# Recognition of a Seleniivibrio gamma-glutamylcyclotransferase family protein by a minibinder

The target, a gamma-glutamylcyclotransferase family protein from Seleniivibrio: MVDNYSRDHRLYFAYGADMLDKFIKTRCFAPEFVAAAKLTGFRLAFFGYSHIWDGAQETLVPDAKEEVWGAVYRMSSYDGQEMDAYQDVRLDGAGQYFHYPVVVTDAAGNEYYPLMYRKNILGVEMLASKPYMDIMIAGAAEKGLPENYIERLKSRNTRIPKYDVPLPTMPRRVECAGCDDLLKKIV

The starting minibinder, 66 residues long: MRKIKIKEFIKVVAKYYEKYGDEKNPNLKKAYEKIAEELGIDVDDVIALISGRYQLLENGEVLRVR

Folding the sequences together gives this model.
Amino acid sequence: MVDNYSRDHRLYFAYGADMLDKFIKTRCFAPEFVAAAKLTGFRLAFFGYSHIWDGAQETLVPDAKEEVWGAVYRMSSYDGQEMDAYQDVRLDGAGQYFHYPVVVTDAAGNEYYPLMYRKNILGVEMLASKPYMDIMIAGAAEKGLPENYIERLKSRNTRIPKYDVPLPTMPRRVECAGCDDLLKKIV
Amino acid sequence: MRKIKIKEFIKVVAKYYEKYGDEKNPNLKKAYEKIAEELGIDVDDVIALISGRYQLLENGEVLRVR
């Protein structure tokens, strides 16, 4: 049995593009996939414009009737700090995202207590671009999320980007996730 | 820090994040203070748990994560 709790590691629940190994590994050296797991009481939503993707990026919003699936990763402290920097998580709570502790359950009934990122300042609800949603769908398939959940992801409306967007494996050195602002971007 | 059950921590965080942590004027600092007050622990311990520097186990033990 893999020890999911140690002094050198923490658990991360990824419900978005980070479910795809190629994508998360652009920022993390050695994320270890632990399980596909379900979170109840939240719905997947897309808020705030990203100039990188020409569309919104994911967050979770409380919704007592809904549930989401995602990937539980085990990350080193170093990878966790790099991810926090990418997500602009600040200890005073003023960053673009914040940590949120949850209980998630895998198909075998095992419970995990990871942290996830939630968007702090939502901005406007809008569509994810097709290439970004494709990263999420690919990650969901790679992690073996339930087929009916994957079909719901595929059925979501998307927008076609007006310019080329990054490949999922491309190093990203520009802006943090969710830091985009239509008024600040020159593409 | 007093022993806290992980599900109690999660519930109290959700309570105050819902109250102070969303919409146009989020105030997560206030949420942290209220979480600490209700749980009877220091704000610094709440921040350590939220940041992942501490892991709270099901049995109430706390591991320090580097």

The site spans several target strands and their adjoining loops. It includes the ring-rich stretch F98, H99, Y100 and P101, a patch formed by V102, V103, E111 and Y113, and a loop carrying L91, D92 and G93. Below, target residues are always labelled as such, and all others belong to the binder.

The structures and binding outcomes are all predictions, with no experimental measurements behind them. Each candidate is made from, and compared with, the best design so far, called the parent sequence.

## The first helix and its neighbours

The first candidate is F9→L, in helix 1, where the phenylalanine rests against target P101. The prediction for this variant is that it binds the target better. L9 has no steady target contact, but V13 now meets target Y100, L56 meets target Y113, and S51 hydrogen-bonds to target H99 in place of the I50 backbone. L57 leaves target Y5, and E58 is no longer near the like charge of target E111. The smaller side chain may let the binder settle more comfortably. F9→L is carried forward.

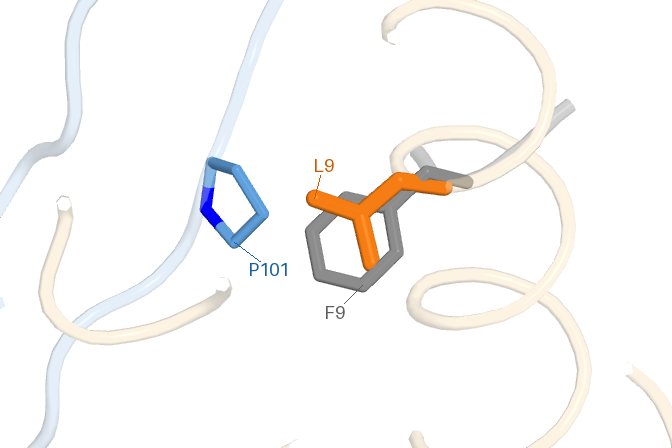
F9→L beside target P101, with the old side chain in gray, the new one in orange and target residues in blue. The close-ups each come from a single predicted structure, whose polar contacts are dashed; the description keeps to bonds found in a majority of the models.

The next candidate combines K7→A + E18→Q + P26→S + L28→E. In helix 1, K7 forms a salt bridge with target E111 and lies against target Y113, while E18 touches target P62. The loop residue P26 meets target N120, and L28 in helix 2 covers target G93 and F98. This variant is predicted to bind far less strongly than the parent sequence. No reliable bound arrangement emerges. Losing a salt bridge and putting a carboxylate beside an aromatic ring could both hurt, but the effects cannot be separated.

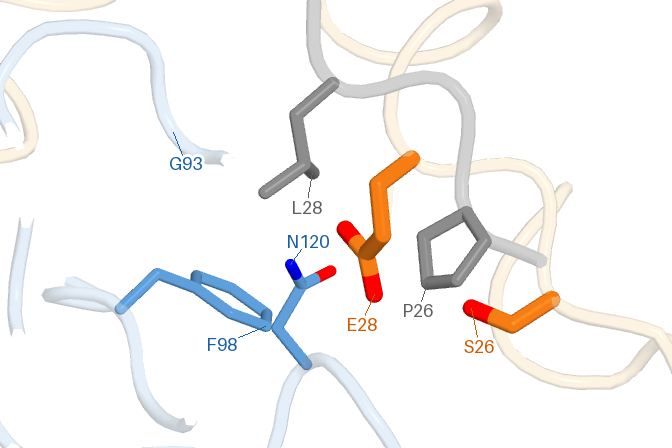
L28→E and P26→S with target G93, F98 and N120.

K19→E reverses a charge at a helix 1 position with no lasting target contact. With it, the modelled complex seems about as tightly bound. The glutamate also finds no partner, which probably explains the indifference, and the parent sequence keeps K19.

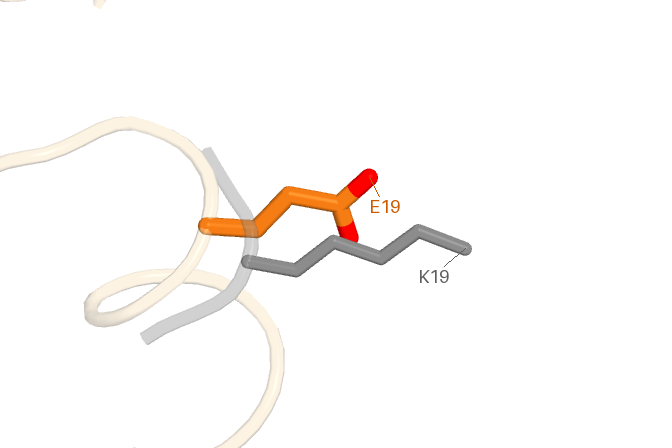
K19→E, with no target residue near enough to be drawn.

## Around target H99, Y100 and the nearby loop

S51→R alters a helix 3 serine that hydrogen-bonds to target H99 and, through its backbone, to target R10. Here the computed result is much worse binding. The arginine forms a salt bridge with target D84 and lies against target L91 and H99, but both hydrogen bonds disappear, its charge approaches target R10, and Y32 leaves target G93. Repulsion and bulk probably outweigh the new ion pair, so S51 stays.

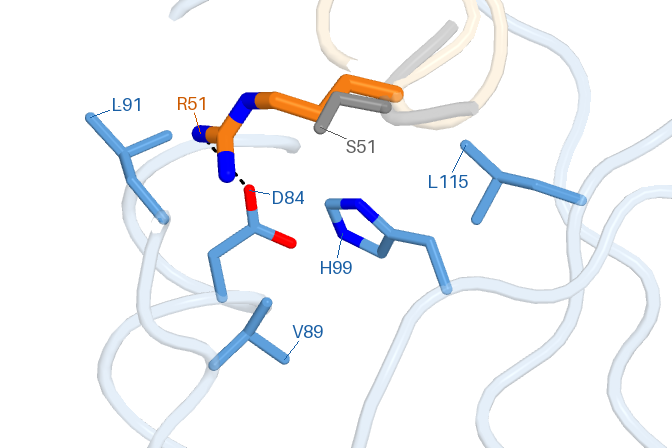
S51→R among target D84, V89, L91, H99 and L115.

A14→W puts a large ring on helix 1, where alanine only grazes target Y100. In the model, this variant seems to bind far less strongly than the parent sequence. The tryptophan reaches target L39, F42, Y100 and V102 and hydrogen-bonds to the backbone of target P101, while V13 loses target Y100. The extra contacts may come at the cost of the helix's close seating. A14 is retained.

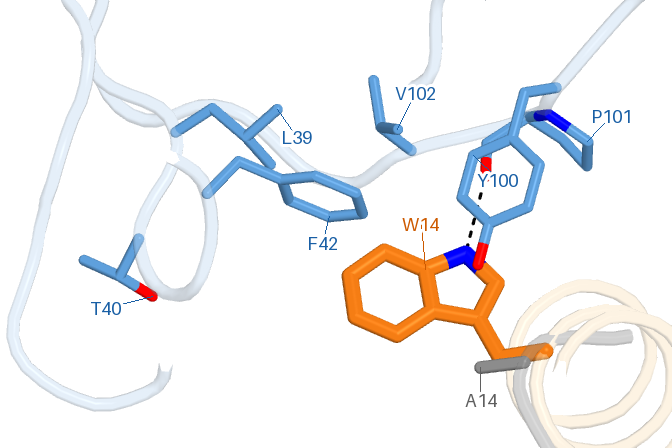
A14→W with target L39, T40, F42, Y100, P101 and V102.

Y32→F removes the hydroxyl from a helix 2 ring that lies on target D92 and G93. With this replacement, the predicted complex is more tightly bound. The phenylalanine keeps only target G93, so the contacts offer no clear explanation, although a ring without a hydroxyl may be easier to withdraw from water. Y32→F joins F9→L in the parent sequence.

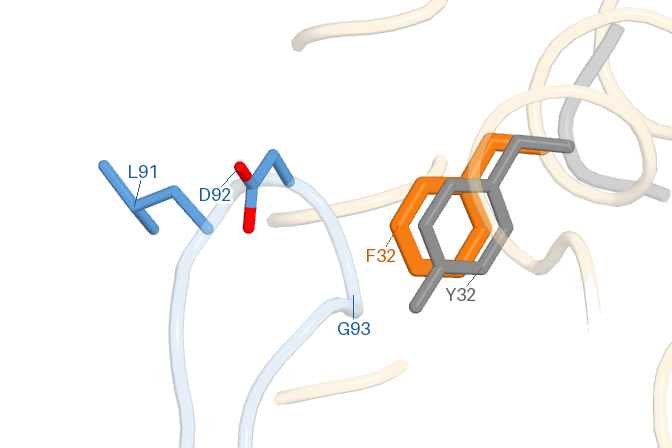
Y32→F beside target L91, D92 and G93.

## The target Y113 patch and the interface rim

K7→Y + G52→K + V65→L + R66→L spans both ends of the binder. K7 engages target E111 and Y113, and the loop residue G52 skims target H9, R10 and L115. In the tail, V65 has no steady partner and R66 pairs with target D8. The prediction is that this variant binds much worse, and it is set aside. Its placement on the target is uncertain. The removal of two salt bridges is a plausible cause, as is crowding at position 52, but neither is tested alone.

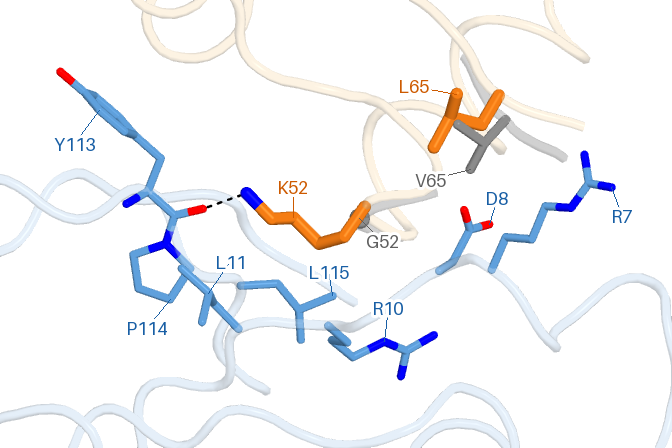
G52→K and V65→L with target R7, D8, R10, L11, Y113, P114 and L115.

E18→D shortens an acidic helix 1 side chain that has no steady target contact in the current parent sequence. The variant is expected to bind less strongly, and is not adopted. The aspartate only brushes target P62, Y100 and R118, which does not explain the loss. Its lower tendency to form helices may matter in this background.

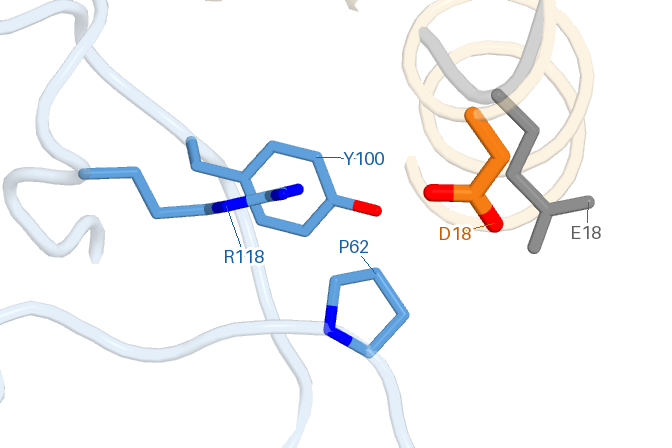
E18→D near target P62, Y100 and R118.

The next candidate is K7→S + I10→S + K19→R + I50→P. K7 holds target E111 and Y113, I10 nestles among target P101, V102, V103 and Y113, K19 has no target partner, and I50 in helix 3 touches target P101. With these replacements, the computed complex seems far more loosely bound, and the parent sequence stands. The model finds no dependable placement. Serine at position 10 would give up nonpolar packing and proline could distort helix 3, though no single replacement can be blamed.

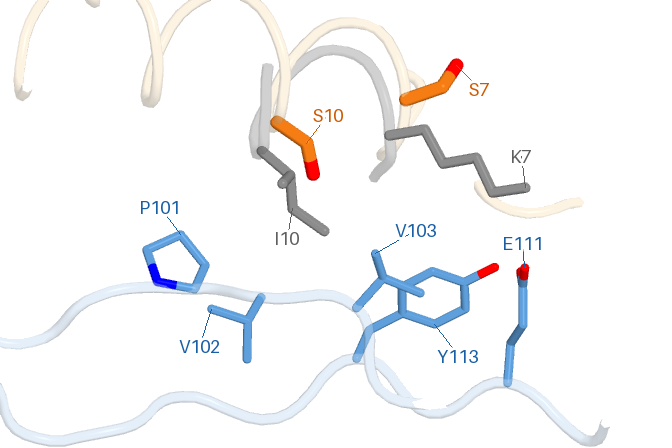
I10→S and K7→S, laid onto the parent sequence's pose, with target P101, V102, V103, E111 and Y113.

Q55→K adds a positive charge to strand 1, where the glutamine makes no persistent target contact. The modelled outcome is about the same binding. The lysine just reaches target R7, and F32 picks up target D92. Position 55 appears too peripheral to matter much, and Q55 stays.

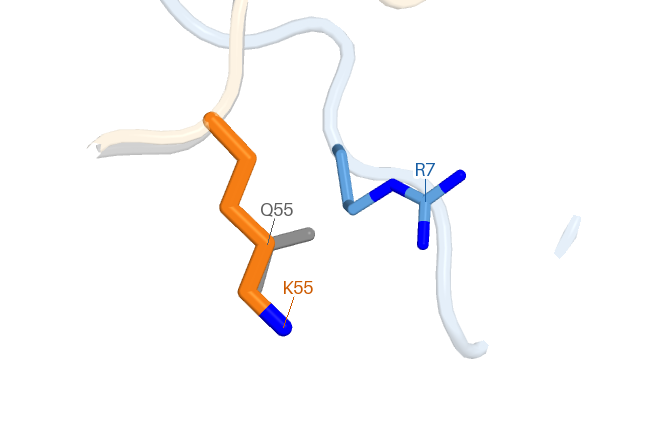
Q55→K near target R7.

## Along the target strands

G21→V adds a branched side chain to helix 1, where glycine has no steady target contact. It seems from the prediction that this variant binds less strongly than the parent sequence, which is kept. The valine meets target F98, but V13 loses target Y100, F32 loses target G93, and I50 loses target P101. With these neighbours, making room for valine may shift the binder unfavorably.

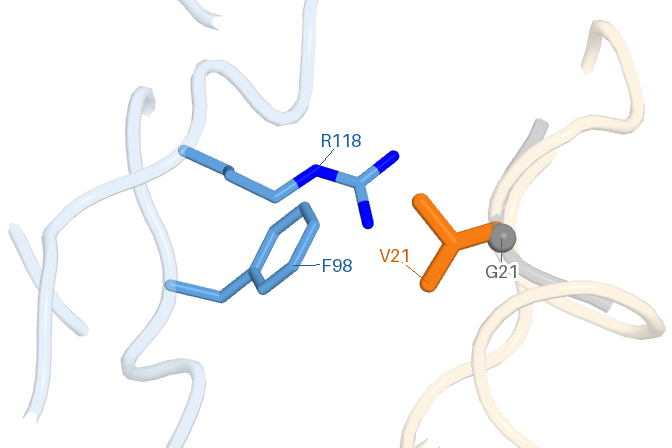
G21→V with target F98 and R118.

I50→M exchanges the branched helix 3 residue on target P101 for a longer, more flexible one. With it, the modelled complex seems much more loosely bound. Methionine still touches target P101, and its backbone hydrogen-bonds to target H99, while S51 loses its own bond to that histidine. Q55 and E58 gain contacts with target S6 and Y5, respectively. The exchange at target H99 reverses the one seen with F9→L, suggesting a less favorable seating of helix 3. I50 is retained.

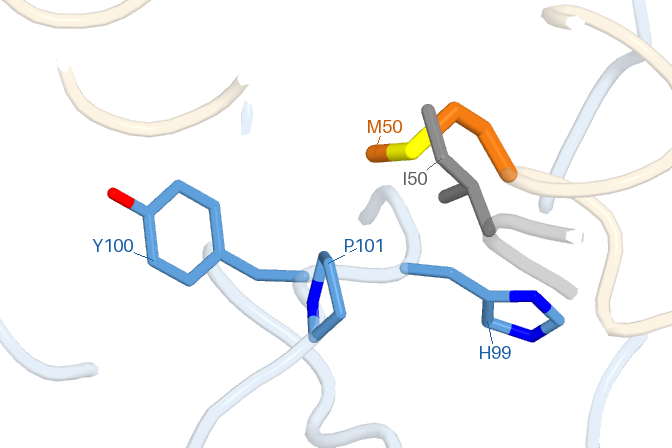
I50→M beside target H99, Y100 and P101.

Y54→V replaces a strand 1 tyrosine that hydrogen-bonds to the backbone of target Y113. For this variant, the prediction is far worse binding. Valine makes no lasting target contact, and the bond from S51 to target H99 is again lost. The tyrosine's reach and hydroxyl probably help hold this edge of the binder in place, and it stays.

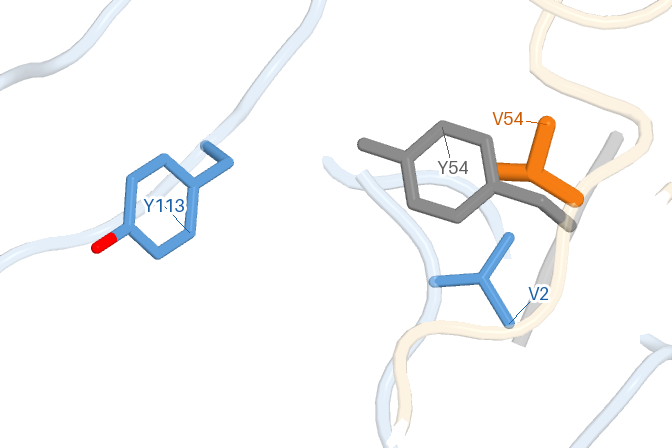
Y54→V with target V2 and Y113.

I6→T + Y17→F + S51→F + L56→R changes several contact points at once. I6 in helix 1 and L56 in strand 1 both lean on target Y113, Y17 lies against target F98 and Y100, and S51 hydrogen-bonds to target R10 and H99. The variant is computed to bind far less strongly than the parent sequence and is dropped. No trustworthy bound structure results. Bulk at position 51 recalls S51→R, but the more polar residues facing target Y113 could also be responsible.

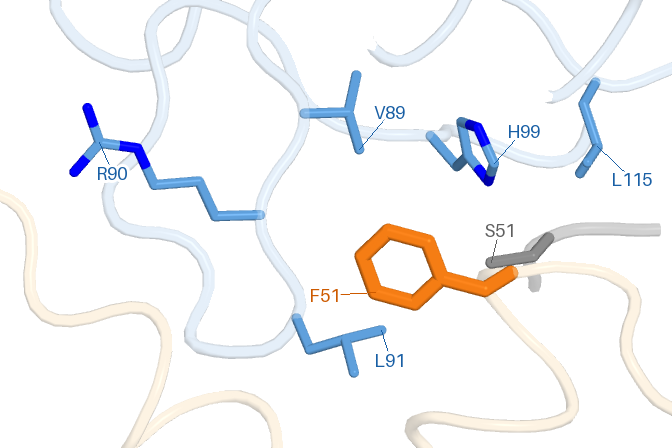
S51→F among target V89, R90, L91, H99 and L115.

## Between target G93, F98 and N120

The next candidate is E18→D + G21→V + L28→H + Q55→K. Of the original residues, only L28 has steady contacts, with target G93 and F98. With this combination, the predicted complex is more tightly bound. H28 keeps both contacts and adds hydrogen bonds to target N120 and the backbone of target G93. V21 meets target F98, while D18 and K55 merely graze target P62 and S6, respectively. F32 moves from target G93 to D92, P26 leaves target N120, and I50 leaves target P101.

Individually, E18→D and G21→V are predicted to weaken binding and Q55→K to change little. This points to histidine, whose ring can both pack and hydrogen-bond, but L28→H is never tested alone and the replacements may cooperate. All four enter the parent sequence.

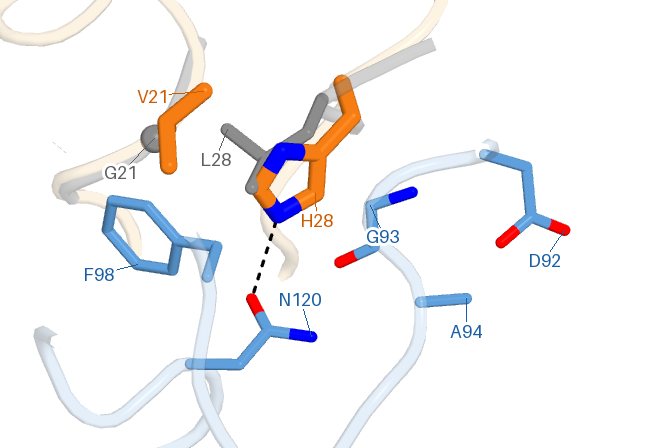
L28→H and G21→V with target D92, G93, A94, F98 and N120.

H28→R replaces that ring, which engages target G93, F98 and N120, with a long cationic side chain. The computed result is that the variant binds worse, so H28 stays. Arginine keeps the packing and the bond to target N120, but a backbone-to-backbone bond with target D92 replaces the bond to target G93. K29 also touches target D92, V21 loses target F98, and D18 takes over from D22 in a salt bridge with target R118. The longer side chain may disturb an arrangement that suits the compact ring.

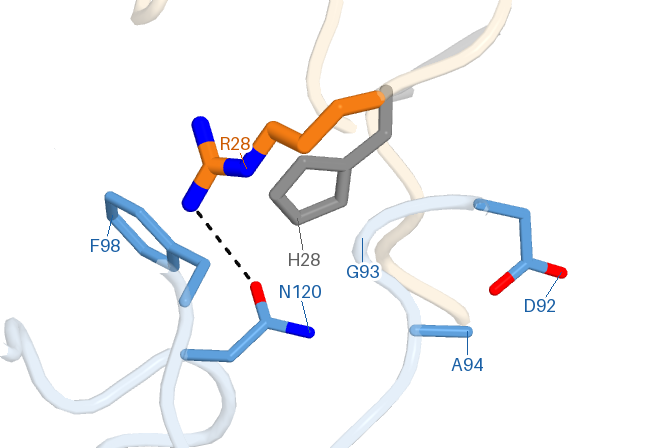
H28→R with target D92, G93, A94, F98 and N120.

## The interface as a whole

The best design carries F9→L + E18→D + G21→V + L28→H + Y32→F + Q55→K. It is predicted to bind far better than the starting design, and its interface is modelled with confidence.

Its sequence: MRKIKIKELIKVVAKYYDKYVDEKNPNHKKAFEKIAEELGIDVDDVIALISGRYKLLENGEVLRVR

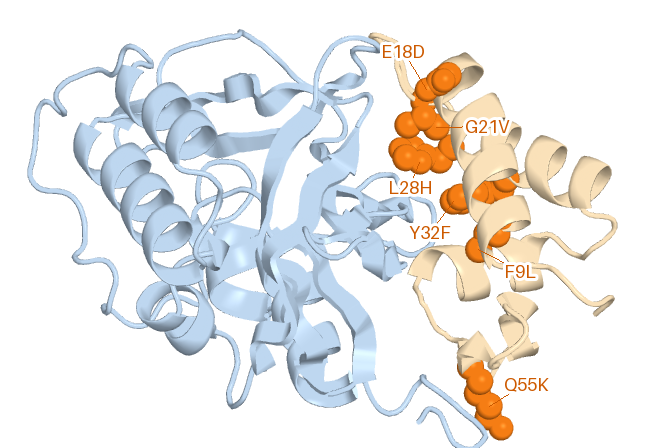
The final complex, with the target in pale blue, the binder in pale orange and the side chains that differ from the start as orange spheres.

The predictions favor a closely fitting, mostly nonpolar face on helix 1. I6 and I10 cover the patch around target Y113, helped by L56 from strand 1, while V13, Y17 and V21 follow target P101, Y100 and F98. Complementary charges flank this face, with K7 against target E111 and D22 against target R118. Several of these roles rest on modelled contacts rather than single replacements.

At the target loop, the favored arrangement has a compact hydrogen-bonding ring at position 28, in the company of D18 and V21, with phenylalanine at 32 and I47 against target L91. Single replacements also favor leucine over phenylalanine at 9, small residues at 14 and 51, isoleucine over methionine at 50 and tyrosine over valine at 54. Positions 19 and 55 tolerate the charge changes tried.

The predictions argue against bulk at 14 or 51, arginine at 28, and removing several established contacts at once. A new contact appears useful on this surface only if the rest of the binder still fits around it.